Target, a putative zinc ribbon domain-containing protein from Bacteroidota: MENKIICQSCGMPLDTEAVKGTEKNGLKSNEYCKYCYEDGTFKNPKMNLEDMENNVKNQMKKLELHEYAIQKAVNILPALKRWKSN

Starting nanobody: QVQLQESGGGLVQAGGSLRLSCTASGRDPSIKYEGWFRQAPGKDREFVAAIDLSDGSTDNAGSVKGRFTISRDNAKNTVYLQMNSLKPEDTAVYYCAALSFGDGGYYGGRYYWGQGTQVTVSS

All structures and changes in binding described here were computed, and none was confirmed by measurement.

## Design 1: D55N

D55N, in CDR2 of the starting nanobody, was predicted to destabilize the complex greatly. The aspartate had formed a salt bridge with target K72. Asparagine is similar in size but neutral, which suggests that the charge mattered. The mutant could not be placed reliably on the target, so its own contacts remained unknown.

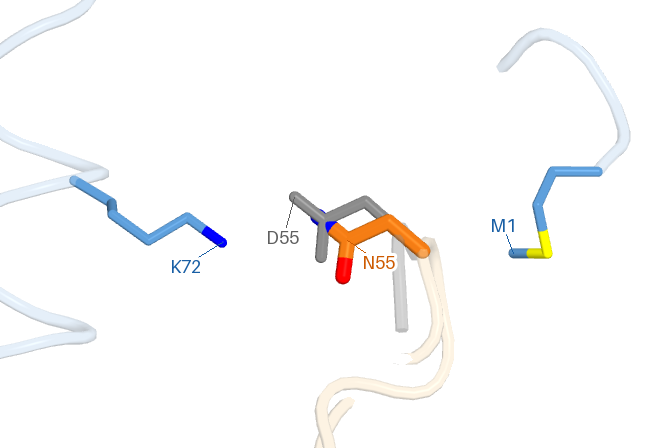
D55N with target M1 and K72, showing the old side chain in gray, the new one in orange and the target's residues in blue. Here and below, any dashes link polar atoms that lie close in one sampled model; a bond that most other predictions lack is treated as absent in the text.

## Design 2: Y107F

The CDR3 mutation Y107F ranked lower than the starting design. The tyrosine had rested against target Y35 and Q59 and formed a hydrogen bond with target N55. Phenylalanine kept the packing but, having no hydroxyl, gave up the hydrogen bond, the likely cause of the loss.

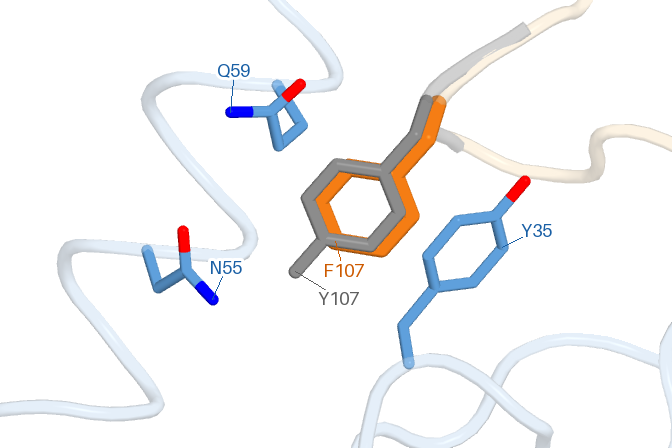
Y107F beside target Y35, N55 and Q59.

## Design 3: Y107W

With Y107W, the modelled interface deteriorated sharply. Tryptophan still met target Q59, but exchanged the contacts with target Y35 and N55 for packing against C10 and M12. Binder K32 also lost its packing with target P13, and binder D103 its hydrogen bond to target T16. The larger ring probably could not fit without disturbing its neighbours.

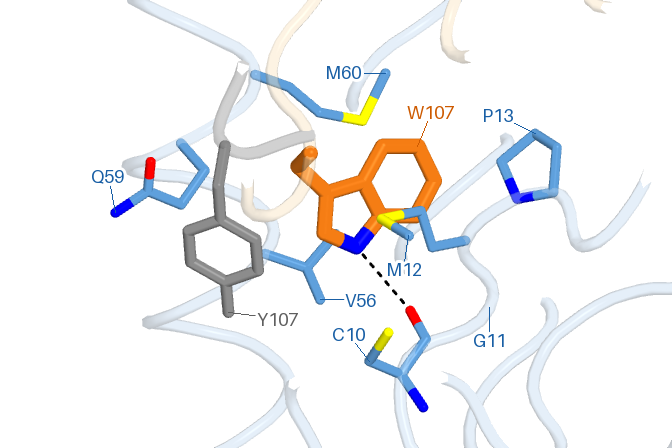
Y107W among target residues including C10, M12 and Q59.

## Design 4: S54N

S54N, in CDR2, brought a predicted gain and became the working design. The serine had only grazed target M1, and the asparagine made similarly faint contact with target K4. A longer polar side chain may reach the lysine more easily, but such marginal contacts did not explain the improvement.

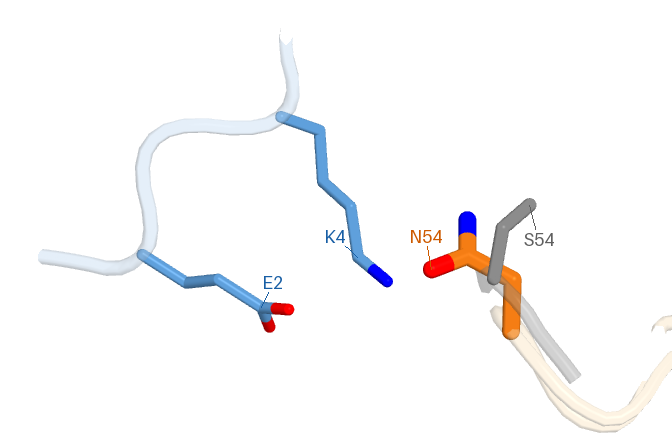
S54N with target E2 and K4.

## Design 5: Y107F

Repeating Y107F, now alongside S54N, made the modelled interaction much weaker. Both rings lay against target M12, Y35 and Q59, but only tyrosine formed a hydrogen bond with target N55. With the packing partners unchanged, the comparison pointed to the hydroxyl as an important part of this side chain.

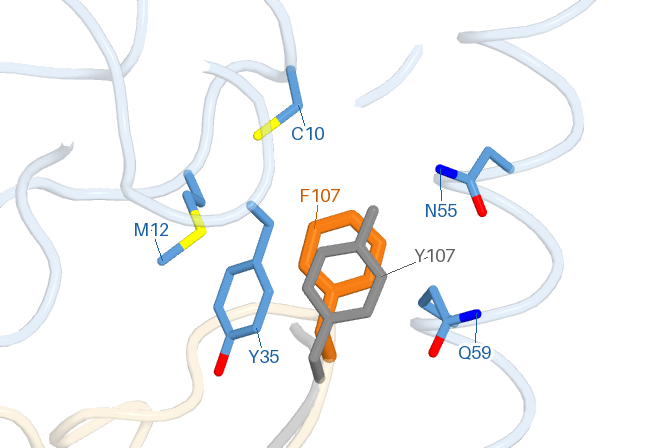
Y107F with target C10, M12, Y35, N55 and Q59.

## Design 6: D103F

D103F, in CDR3, produced a large predicted loss. The aspartate had made a hydrogen bond to target T16 and sat against A18, while its backbone bonded to target K34. Phenylalanine kept none of this and merely brushed target Y35. A bulky nonpolar ring seemed poorly matched to a site that had engaged a short hydrogen-bond acceptor.

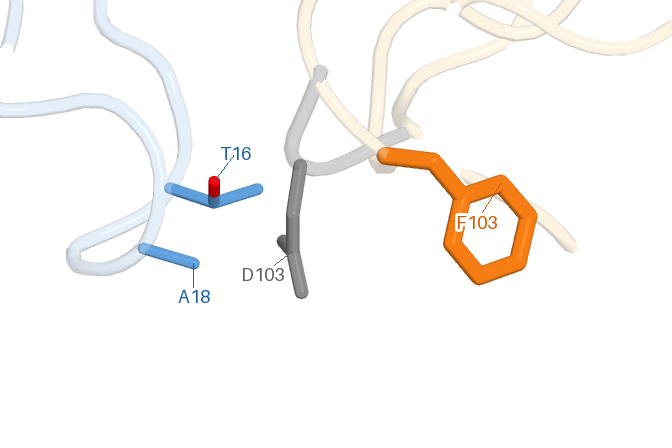
D103F next to target T16 and A18.

## Design 7: A50N

The CDR2 mutation A50N was predicted to stabilize the complex, and it joined S54N in the working design. Alanine had packed against target H66, whereas asparagine only skimmed target L65. Nearby, binder D59 gained a hydrogen bond to the backbone of target A69. The benefit may therefore have been indirect, with the new side chain helping D59 settle against the start of a target helix.

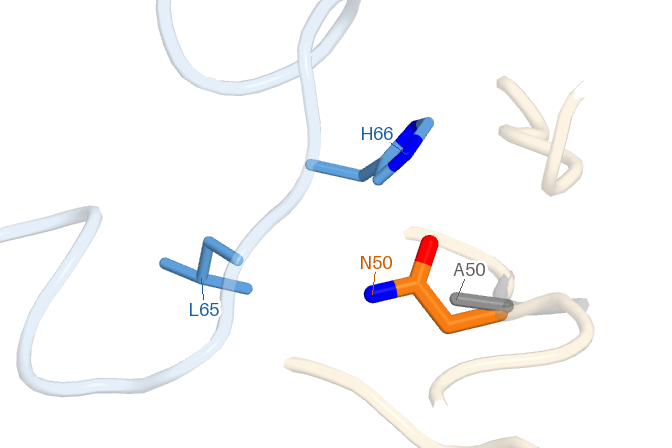
A50N beside target L65 and H66.

## Design 8: G109I

G109I, in CDR3, ranked far lower than the working design, now A50N/S54N. The glycine had made only glancing contact with target L63, and the mutant yielded no trustworthy bound structure. Contacts thus offered no explanation, although a branched side chain could have crowded the loop or prevented a backbone shape open to glycine.

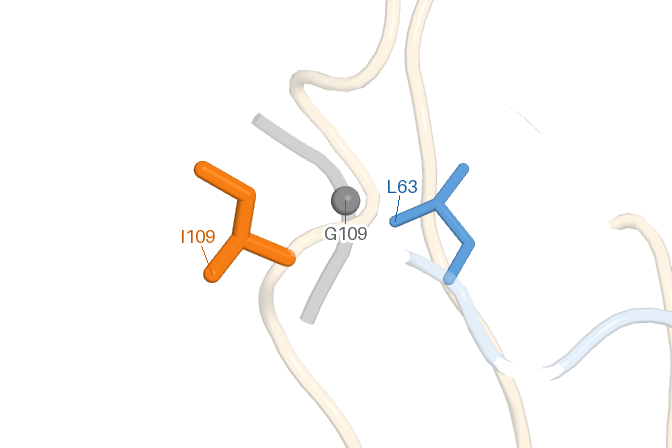
G109I near target L63, with the variant superimposed on the earlier design's pose.

## Design 9: Y106L

The modelled interface deteriorated badly with Y106L in CDR3. Tyrosine had covered a largely nonpolar target patch formed by C10, G11, M12, V56 and M60, while leucine reached only C10 and M52. Binder F101 gained contact with target L63, and binder Y107 gained packing and a hydrogen bond to the backbone at target C10. However, binder D59 lost its bonds to the target backbone at E67 and A69, and binder D103 its bond to target T16. The smaller side chain apparently let the wider interface shift.

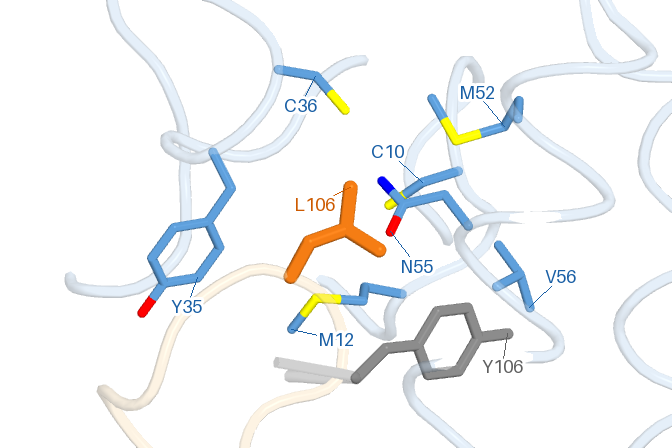
Y106L among target residues including C10, M12, M52 and V56, with the old binder superimposed on the new pose.

## Design 10: F101L

F101L, also in CDR3, weakened the modelled interaction. Leucine touched target P13 just as phenylalanine had, but binder K32 lost its packing there, and binder Y106 came away from target C10 and G11. A new hydrogen bond from the backbone of binder G104 to target Y35 did not make up the difference. The phenyl ring may have helped hold the surrounding binder residues in place.

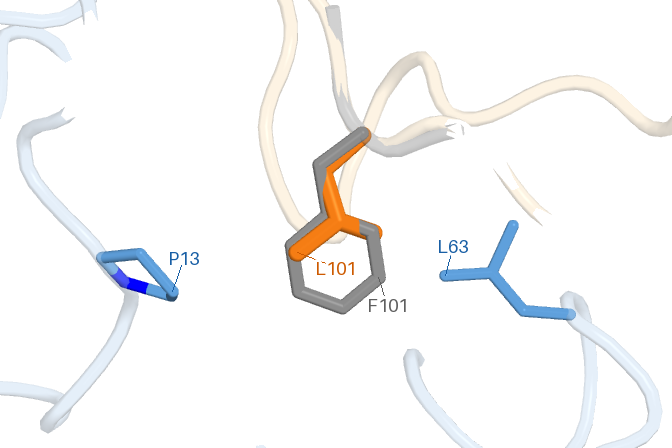
F101L with target P13 and L63.

## Design 11: Y107N

Y107N was predicted to destabilize the complex severely. Asparagine stayed against target Y35 but lost the tyrosine's packing with target M12 and Q59 and its hydrogen bond to target N55. Elsewhere, binder F101 met target L63, and the binder G104 backbone bonded to target Y35. Polarity alone seemed insufficient, probably because the ring both supplied surface and carried the hydroxyl out to its partner.

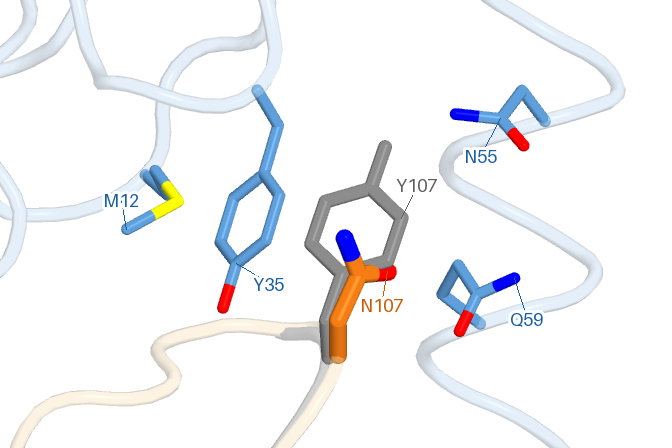
Y107N beside target M12, Y35, N55 and Q59.

## Design 12: G105T

A large predicted loss followed G105T in CDR3. Glycine had lightly brushed target M12, V19 and L63, and threonine made fuller contact with M12. Binder Y111 gained packing against target L63, while binder D59 lost its bond to the target A69 backbone. These changes hardly accounted for so large a drop, and the loop may have needed glycine's small size or flexibility.

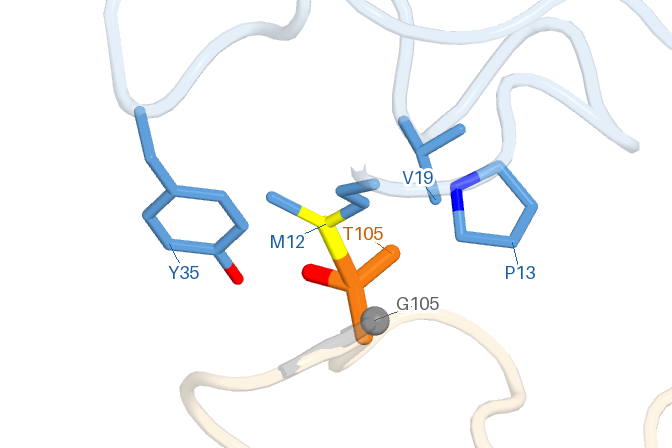
G105T with target M12, P13, V19 and Y35.

## Design 13: Y106G

Y106G ranked far below the working design. It removed the entire side chain that had spanned target C10, G11, M12, V56 and M60, and no dependable binding arrangement emerged for the mutant. This was consistent with the tyrosine anchoring CDR3, although another glycine could also have loosened an already glycine-rich loop.

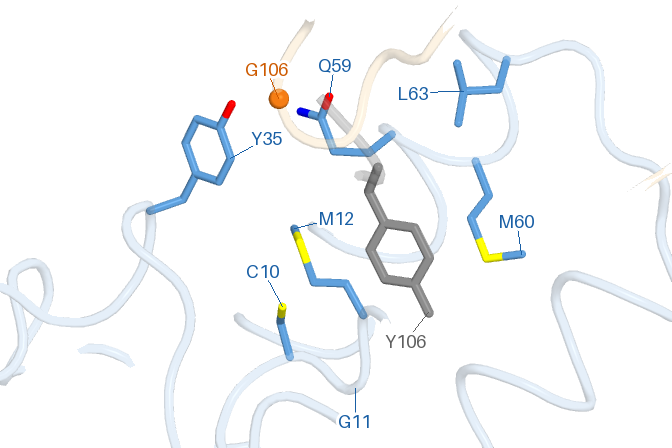
Y106G near target residues including C10, G11, M12 and M60, with the variant superimposed on the earlier design's pose.

## Design 14: D103E

With D103E, the modelled interaction got weaker. In the working design, the aspartate bonded to target T16 and lay against A18. Glutamate kept the A18 contact and made a backbone hydrogen bond with target K34, but lost the bond to T16. Since the charge was unchanged, the extra methylene probably put the carboxylate in a less useful place.

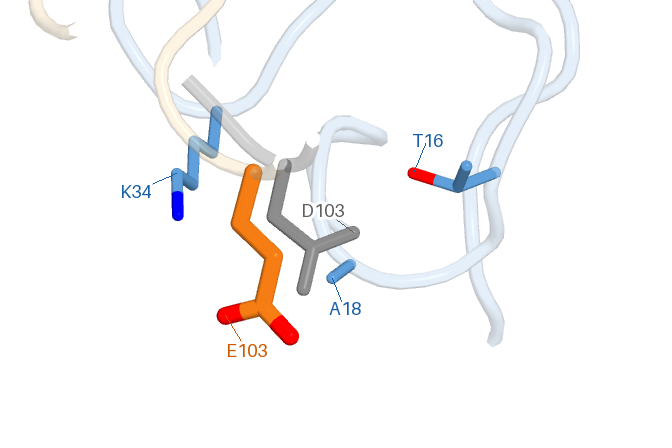
D103E beside target T16, A18 and K34.

## Design 15: D103L

D103L resulted in a predicted loss. Leucine could not form the hydrogen bond to target T16 and only skirted target A18, V19, K34 and Y35. Binder Y107 picked up contact with target C10, while binder K32 lost its packing with target P13. Leucine branches much as aspartate does, so a similar shape without the polar group appeared inadequate.

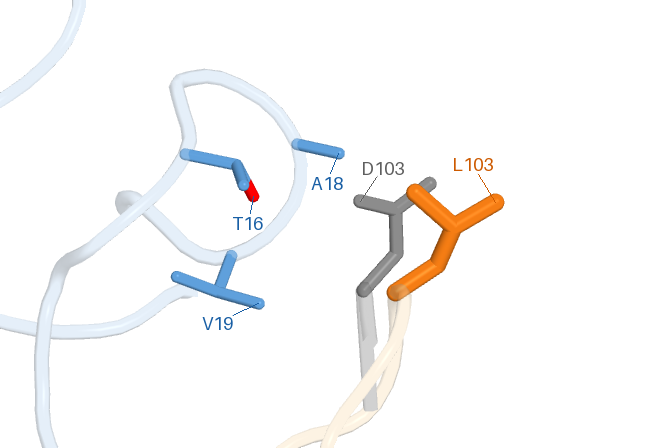
D103L with target T16, A18 and V19.

## Design 16: Y106Q

Y106Q made the modelled interaction far weaker. Of the broad target patch beneath the tyrosine, glutamine retained only M12, and binder D103 lost its bond to target T16. New contacts between the binder G104 backbone and target Y35, and between binder Y111 and target L63, did not compensate. Together with leucine and glycine, this suggested that the site needed the breadth of an aromatic ring.

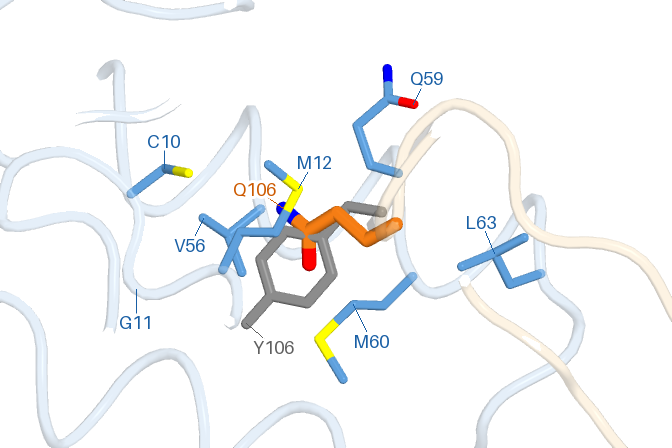
Y106Q among target residues including C10, G11, M12, V56 and M60.

## Design 17: D103M

D103M was predicted to destabilize the complex. Methionine gave up the aspartate's contacts with target T16 and A18 and found no lasting partner, although binder Y107 gained packing against target C10. Every replacement tried at binder position 103 had lost the T16 hydrogen bond, making this the simplest shared explanation.

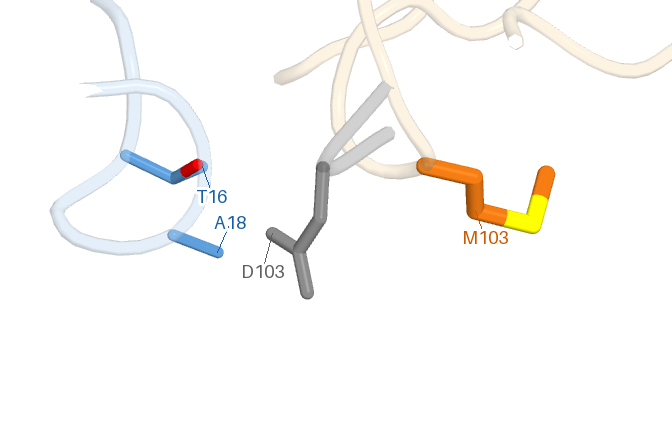
D103M next to target T16 and A18.

## Design 18: Y107F

Made in the A50N/S54N working design, Y107F again ranked lower. Phenylalanine remained against target Y35 and Q59 but lost both the packing with target M12 and the hydrogen bond to target N55. The size of the predicted penalty varied between backgrounds, but its direction and the missing hydrogen bond were constant.

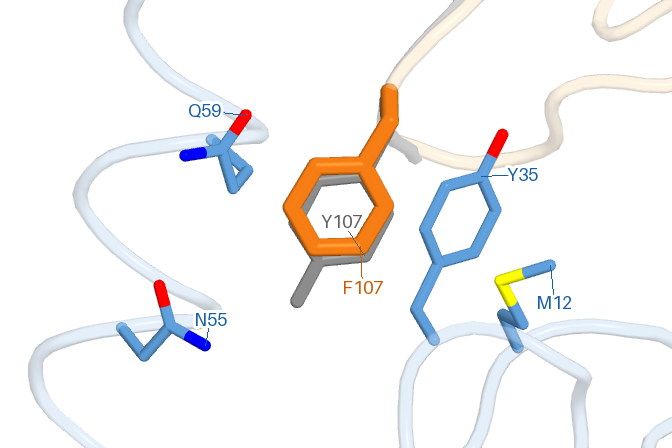
Y107F alongside target M12, Y35, N55 and Q59.

## The resulting design and the target's preferences

The best design was A50N/S54N, which ranked far higher than the starting nanobody and had a confidently predicted interface.

Its sequence: QVQLQESGGGLVQAGGSLRLSCTASGRDPSIKYEGWFRQAPGKDREFVANIDLNDGSTDNAGSVKGRFTISRDNAKNTVYLQMNSLKPEDTAVYYCAALSFGDGGYYGGRYYWGQGTQVTVSS

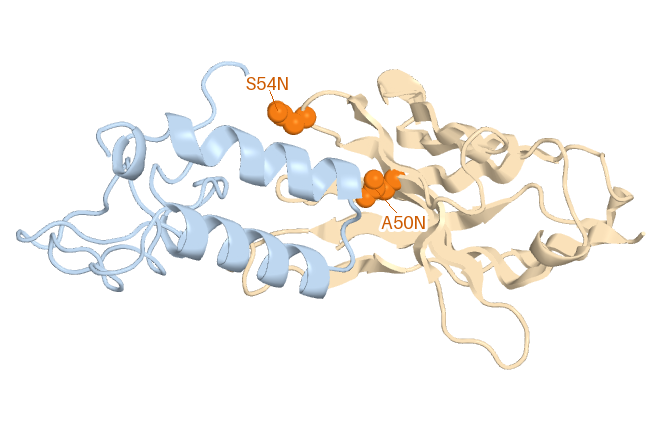
The whole final complex, with the target in pale blue, the binder in pale orange and the A50N and S54N side chains as orange spheres.

In CDR3, the predictions favored tyrosine at binder position 106, covering target C10, G11, M12, V56 and M60, and tyrosine at 107, combining ring packing with a hydrogen bond to target N55. They also preferred the short carboxylate of binder D103 at target T16, and the ring of binder F101 beside target P13.

In CDR2, they favored acidic and polar side chains. Binder D52 and D55 formed salt bridges with target K72, which also bonded to binder S57, and binder D59 engaged the target backbone from E67 to A69. Asparagine was preferred at binder positions 50 and 54, with N54 forming a hydrogen bond to target K4 in the final model.

Other modelled contacts went untested by mutation. Binder K32 and R45 paired with target D15 and E64 respectively, binder Y33, F37, F47 and L99 packed along the target stretch from L63 to A69, and binder Y111 bonded to the target L63 backbone.

The predictions argued against neutralizing binder D55, shrinking F101 or Y106, replacing D103 or Y107 even with close relatives, and putting branched side chains at G105 or G109. Overall, they favored keeping CDR3 intact and making modest polar changes in CDR2 that preserved its charges.